Designing a minibinder against a Leifsonia EIIA protein

A tyrosine on the target's surface lies where the second and third helices of the binder both reach it, with a hydrophobic patch and several charged side chains filling out the site. The target is the ascorbate-specific PTS system EIIA component from Leifsonia, and the binder is a helical miniprotein of 94 residues. Every structure and every shift in binding here comes from computation, not experiment.

Target sequence: MLPPLPERAIRLGATATDWRGAVRICGAALRDSGATTDVYTERMIGVIEEFGAYVVIAPGFALAHARPGSDVKTDGLAVVTLAEPVRFGHPHNDPVSVIIGLAVTTTDEHVGAVATLANVFNDGAVIPALAAASDDETVRELLGYTP

Starting binder: DEEEEEEEILEEMAEALRKAIKLLPDSEVKNRQLFYYLMAVAPYFRDGANRKEMEKIIEDIKNGNIDVEDLREFLEELLEEAEEELEEVRRRRR

Predicted starting complex, target first:
């Protein structure tokens, strides 16, 4: 099951000039929703710096996450769509239009949330639909949240 | 201290690996679905050797060279290694 996705954690049509800026928008959404501190944002960037573009795990989609830590106050998801796609450096899946930020308080929930995303994105239409979404409710419906 | 932190990291890594193994599908899935299970455990890796192994298996998934059972065996091997290291750390801290 995915963590909560509050209204404050959805950023549609955002503008970023590079992948770090895009991830910082995502981290700010998590922080503003109350899920994390700014330290978590820097840890997500650190994971990407360490593992490279492998965080772009499907065409157009990057997962920003780090393992649970004291900088995660409560479980939360953030969704950012980009007005102009941004390159992360992935040889096949770039450029990125959709970034999901994941913050959970336990390892079990962390792995479970990523596995849930695998199931959601098994439908190849979901990522393009997220990229095109014009309102928060469409984003929530595409990810399987109930009204 | 450094040994307490090492034990905690290994415990979290083993927990992540156990959960990922449990959640792996019983039947074959699209190659890209396997990446999510790798990405779920990737933040728990402690050294460059695991990262290099992960990079190699990512390429094998993309090329269609491994299936869900191959990935399960890879994660199980990593789990066994993590559990062995955890036992060693616990012995040193006894």
């Amino acid at each position: 099951m995915l963590p909560p996705l509050p209204e404050r954690a959805i950023r549609l049509g955002a503008t970023a000039t590079d992948w770090r800026g895009a991830v910082r928008i995502c981290g700010a959404a998590l922080r503003d929703s109350g899920a994390t501190t700014d330290v978590y944002t820097e840890r997500m960037i650190g994971v990407i710096e360490e593992f490279g573009a492998y965080v772009v795990i499907a065409p157009g989609f990057a997962l920003a996450h780090a393992r649970p830590g004291s900088d995660v106050k409560t479980d939360g998801l953030a969704v950012v769509t980009l007005a102009e796609p941004v390159r992360f450096g992935h040889p096949h899946n770039d450029p990125v239009s959709v970034i999901i930020g994941l913050a959970v308080t336990t390892t079990d929930e962390h792995v479970g949330a990523v596995a849930t995303l695998a199931n959601v994105f098994n439908d190849g239409a979901v990522i393009p639909a997220l990229a095109a979404a014009s309102d928060d409710e469409t984003v929530r419906e595409l990810l399987g949240y109930t009204p | 201290d450094e040994e307490e932190e090492e034990e905690e990291i290994l415990e979290e890594m083993a927990e992540a690996l156990r959960k990922a193994i449990k959640l792996l599908p019983d039947s074959e899935v699209k190659n890209r679905q396997l990446f999510y299970y790798l990405m779920a455990v990737a933040p728990y890796f402690r050294d460059g050797a695991n990262r290099k192994e992960m990079e190699k298996i990512i390429e094998d998934i993309k090329n269609g060279n491994i299936d869900v059972e191959d990935l399960r065996e890879f994660l199980e091997e990593l789990l066994e290694e993590a559990e062995e290291e955890l036992e060693e750390v616990r012995r040193r801290r006894r």

Each mutant is made from the parent, meaning the best design so far, and all replacements are in the binder.

1. What happens with Q33D, in the second helix? The result is a large predicted loss. Glutamine hydrogen-bonds to the backbone of target A118 and rests against target N122, whereas aspartate only grazes N122. Binder R32 also loses its bond to that residue's backbone. Aspartate is shorter and has no amide to donate a hydrogen bond, which probably explains the cost.

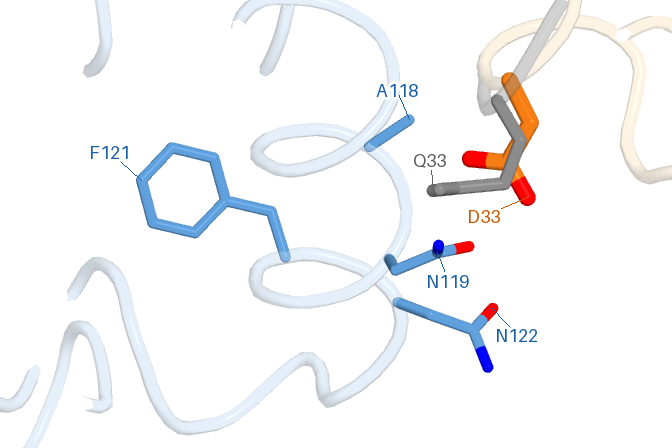
Q33D near target A118, N119, F121 and N122, with the old side chain gray, the new one orange and target residues blue. Throughout, dashed lines are the polar contacts of just the one model drawn; some don't hold up in repeat predictions, and the text doesn't count them.

2. How does K19E/A42G fare, with a replacement in each of the first two helices? It ranks lower. Position 19 still lies against target D108 and V111 but loses its salt bridge to D108, and binder E15 now sits near that same acid. Position 42 brushes target F51 either way. Charge repulsion or a helix loosened by glycine could be responsible.

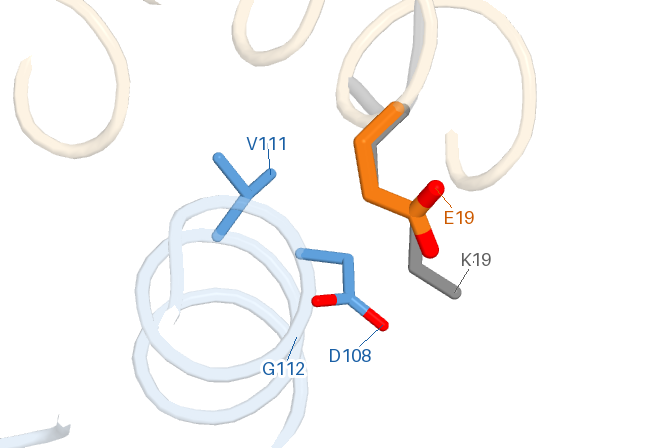
K19E beside target D108, V111 and G112.

3. Does moving a methyl branch matter, as I58L does in the third helix? The ranking is about the same. Both isomers lean on target Y54, suggesting that the ring accepts either hydrophobic shape. The starting design remains the parent.

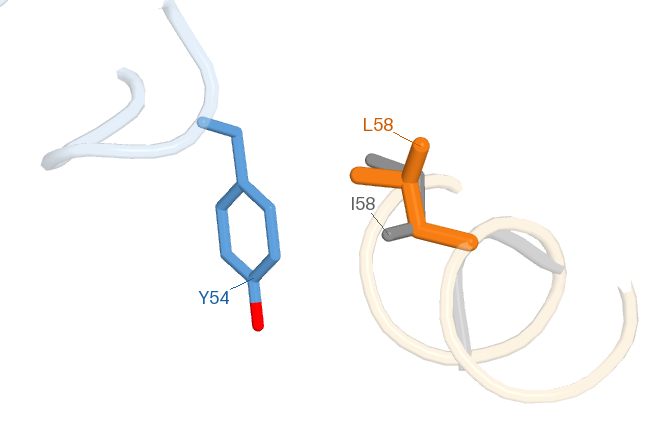
I58L beside target Y54.

4. What about R46I/M54F, in a loop and the third helix that follows it? The modelled interface improves, and this mutant becomes the parent. Neither old residue has a lasting contact, but isoleucine now meets target E50 and phenylalanine meets target F51. Binder P43 also reaches target V47, although binder R32 loses its bond to the backbone of target N122. Added nonpolar contact plausibly helps, but neither replacement can be credited alone.

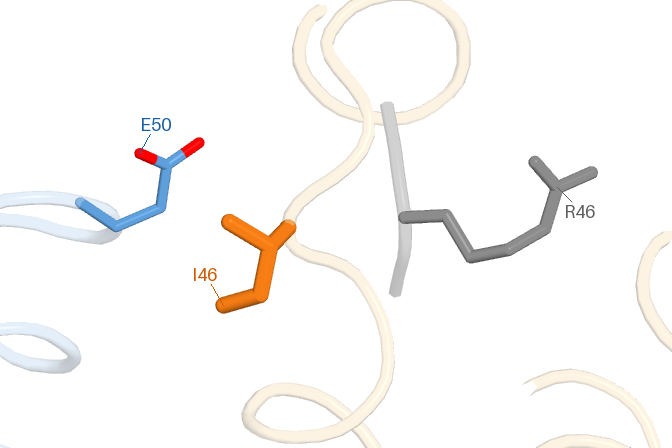
R46I beside target E50.

5. What does removing a hydroxyl do, through Y44F in the second helix? Predicted affinity hardly moves, and tyrosine stays. The hydrogen bond to target T107 disappears, while the ring still sits against target R67, P68, T107 and H110, and binder L23 picks up target A115. The hydroxyl seems dispensable.

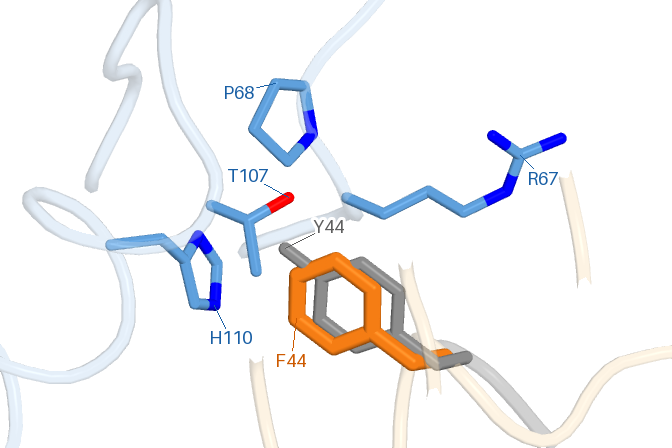
Y44F among target R67, P68, T107 and H110.

6. And A20W, in the first helix? This mutant ranks far worse. Alanine just brushes target V111, and with tryptophan the complex has no reliable modelled arrangement. There are no new contacts to interpret, though the indole may simply be too large for the space.

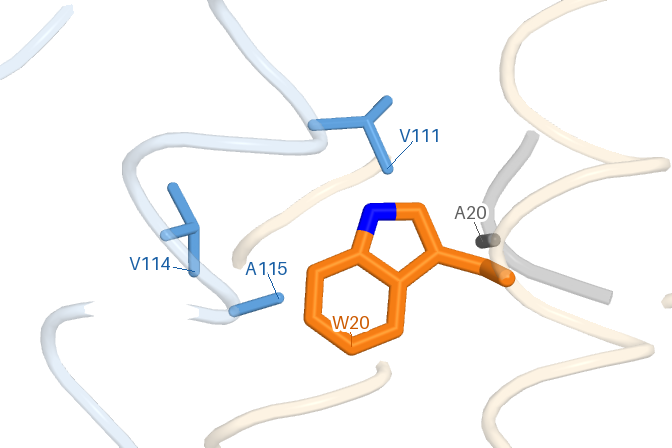
A20W near target V111, V114 and A115.

7. What follows from trimming the neighbouring lysine with K19A? The ranking holds roughly level, and the parent is kept. Alanine still touches target V111 but gives up target D108, salt bridge included. The earlier loss with K19E/A42G therefore probably reflects the added negative charge or the glycine more than the missing bridge.

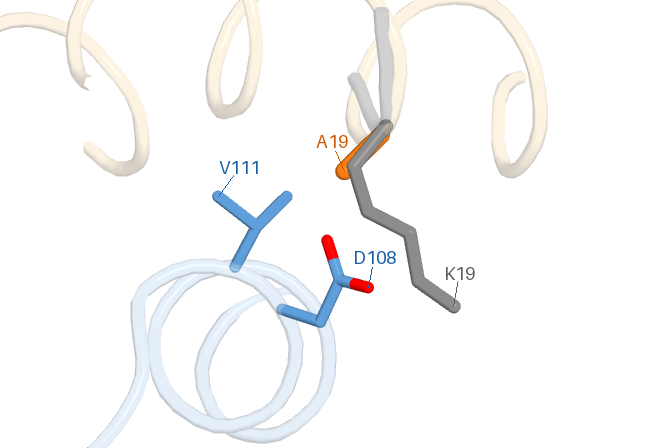
K19A beside target D108 and V111.

8. How does the first helix take E15Y? There is no clear predicted gain or loss. Glutamate lies against target T107, and tyrosine keeps that contact while also touching and hydrogen-bonding to target D108. The new bond may only replace bonds to water, and the replacement is not carried forward.

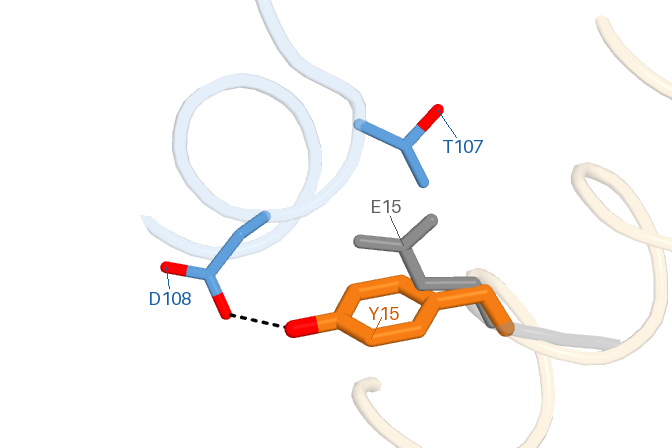
E15Y beside target T107 and D108.

9. What if the third helix carries I58R? Predicted affinity is lower. Arginine still lies against target Y54, but binder P43 parts from target V47. Since leucine is tolerated here and arginine costs something, the position appears to prefer a compact, uncharged hydrophobe.

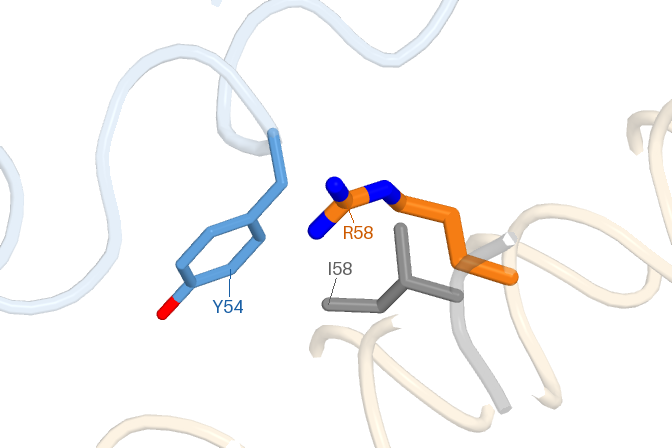
I58R beside target Y54.

10. Where does F35N, a ring exchanged for an amide in the second helix, leave us? It brings a predicted gain and becomes the parent. Phenylalanine rests on target Y54, whereas asparagine merely skims target I57, and binder R32 regains its bond to the backbone of target N122. The direct contacts do not explain the gain, but a smaller side chain may let the helix settle better.

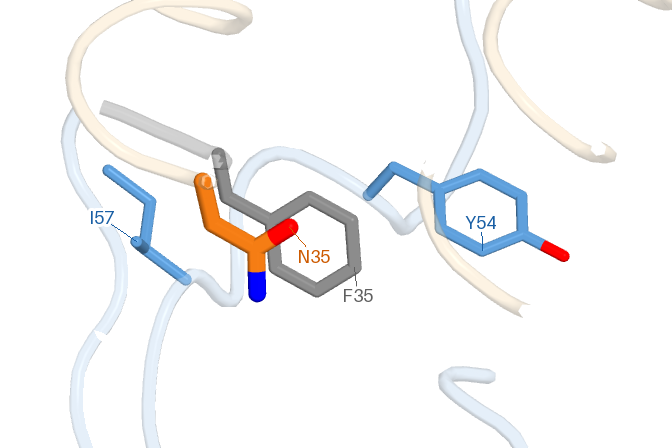
F35N near target Y54 and I57.

11. What comes of A20V/E55L, in the first and third helices? The modelled interface deteriorates. Valine presses on target V111, which alanine only grazes, and leucine takes over glutamate's contact with target Y54. Crowding at position 20 would fit the tryptophan result, but the leucine could equally be responsible.

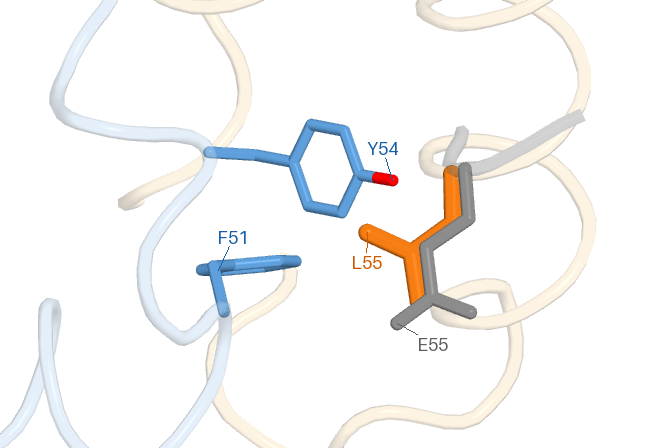
E55L near target F51 and Y54.

12. How does the third helix respond to F54E? The mutant ranks far lower. The parent's phenylalanine sits against target F51, while the glutamate version cannot be placed on the target with confidence. A carboxylate is a poor partner for a nonpolar ring, so the aromatic pairing probably matters in this parent.

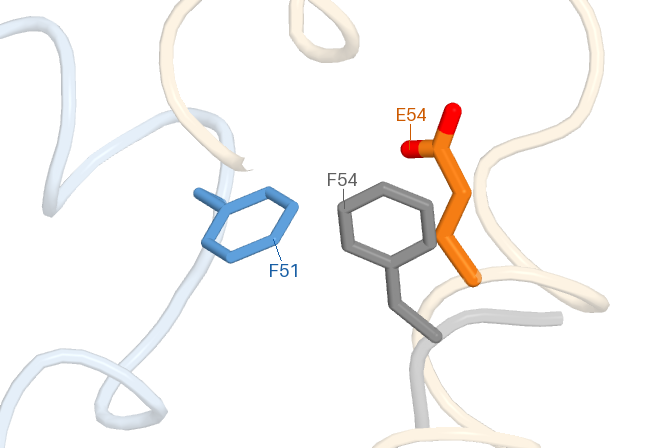
F54E near target F51.

13. What does Y44M do at the end of the second helix? Predicted affinity is much lower. Tyrosine lies against target R67, P68 and T107 and hydrogen-bonds to the threonine, but methionine yields no dependable model of the complex. As phenylalanine is tolerated, the flat ring is likely what this surface needs.

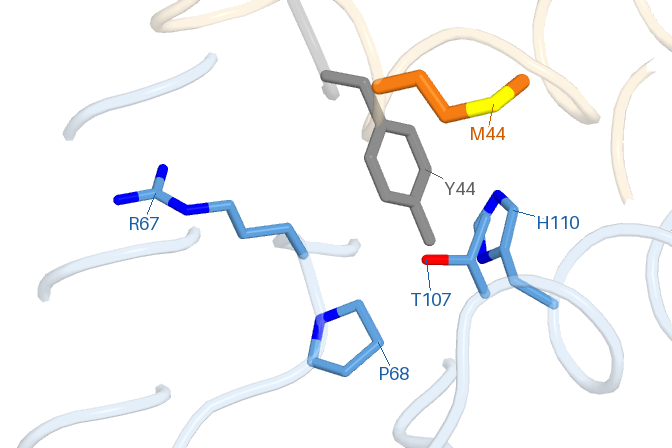
Y44M near target R67, P68, T107 and H110.

14. What about E12K/A40M, across the first two helices? The predicted loss is large. Lysine gives up the salt bridge to target R67 and scarcely reaches target T107. Methionine keeps alanine's contacts with target V111 and V114, adding target A115 and a backbone hydrogen bond to target H110. Binder M39 and R51 gain contacts too, but binder L23, R32 and Y37 lose theirs. Either the reversed charge or the extra bulk may be shifting the binder.

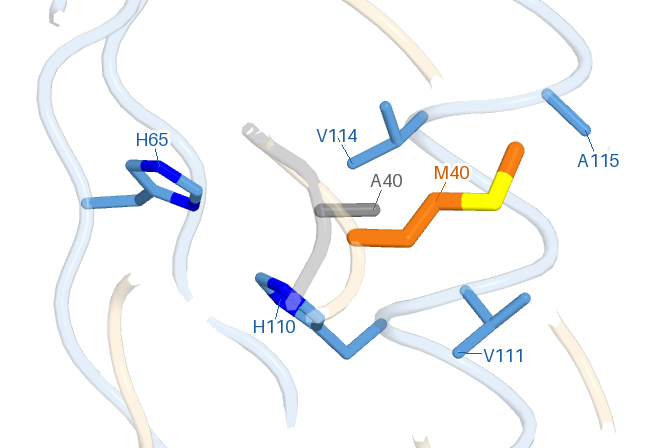
A40M among target H65, H110, V111, V114 and A115.

15. Does Y36F, in the middle of the second helix, make a difference? It ranks about the same, so tyrosine is retained. Either ring nestles among target I57, F61, V114, L117, A118 and F121, and in the mutant binder K30 bonds to the backbone of target N122. This hydrophobic pocket apparently has little use for the hydroxyl.

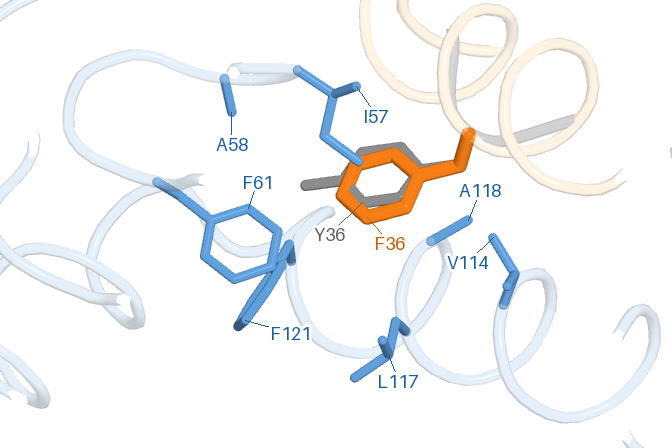
Y36F among target I57, A58, F61, V114, L117, A118 and F121.

16. What is the effect of E12G, in the first helix? It ranks worse. The salt bridge to target R67 gives way to a faint touch on target T107, although binder R51 gains contact with target E50. Both mutants lacking this glutamate lose ground, which suggests the charge pair is useful, though glycine may also weaken the helix.

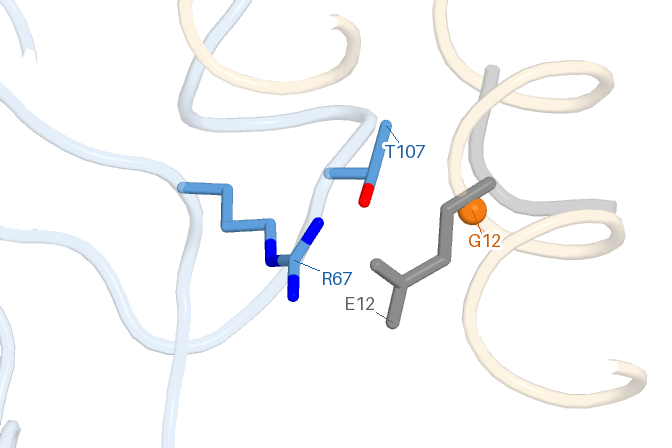
E12G near target R67 and T107.

17. How does Y37L/E55K, in the second and third helices, compare? The modelled interface deteriorates sharply. Leucine loses tyrosine's hold on target A115, while position 55 leaves target Y54 to touch F51 and form a salt bridge and a backbone hydrogen bond with target E50. Binder L23 parts from target V111, and binder R32 and Q33 from target N122, as other contacts appear. The binder seems to shift, and the two replacements cannot be separated.

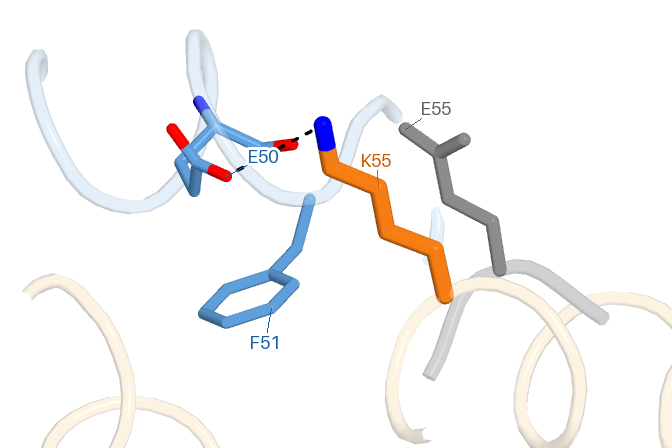
E55K near target E50 and F51, with the old binder laid onto the new pose.

18. And P25K, in the first helix? It ranks higher and becomes the parent. Neither proline nor lysine makes lasting contact with the target. Elsewhere, binder R32 gains packing and a further hydrogen bond with target N122, binder Q33 settles against target A118, and binder L23 leaves target V111. The effect is presumably indirect, perhaps because removing proline relaxes the backbone leading toward the second helix.

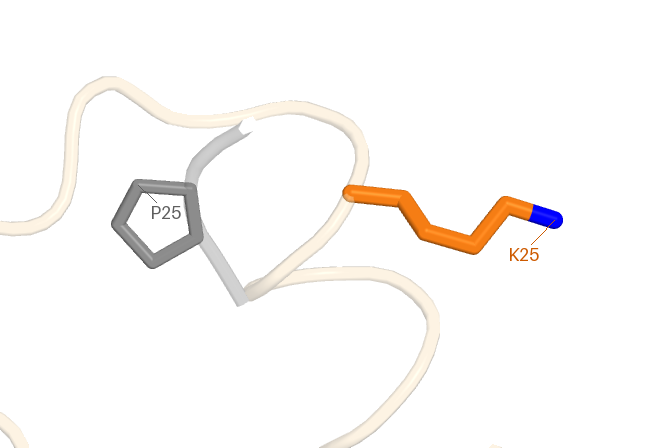
P25K with the old binder laid onto the new pose and no target residue near enough to draw.

The best design overall carries P25K/F35N/R46I/M54F. It ranks far better than the start, and its interface is predicted with confidence.

Final binder: DEEEEEEEILEEMAEALRKAIKLLKDSEVKNRQLNYYLMAVAPYFIDGANRKEFEKIIEDIKNGNIDVEDLREFLEELLEEAEEELEEVRRRRR

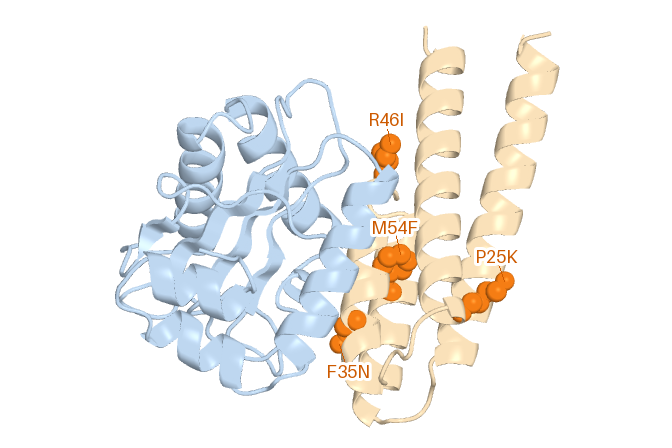
The whole final complex, with the target pale blue, the binder pale orange and side chains that differ from the start as orange spheres.

So what does this target want? The predictions favor a second helix with aromatic rings at binder positions 36 and 44, one in the hydrophobic pocket and the other against target R67 and P68, with either hydroxyl optional. Between them, binder M39, A40 and P43 lie against the target, though none is tested alone. The third helix does well with phenylalanine at 54 against target F51, and isoleucine or leucine at 58 against target Y54. The favored polar contacts come from glutamine at 33, bonding to the backbone of target A118, and glutamate at 12, pairing with target R67.

The predictions also prefer asparagine to phenylalanine at binder position 35, and lysine to proline at 25, although neither new residue makes much contact. They argue against acids at binder positions 33 and 54, arginine at 58, loss of the ring at 44, and bulk at 20 or, less certainly, at 40.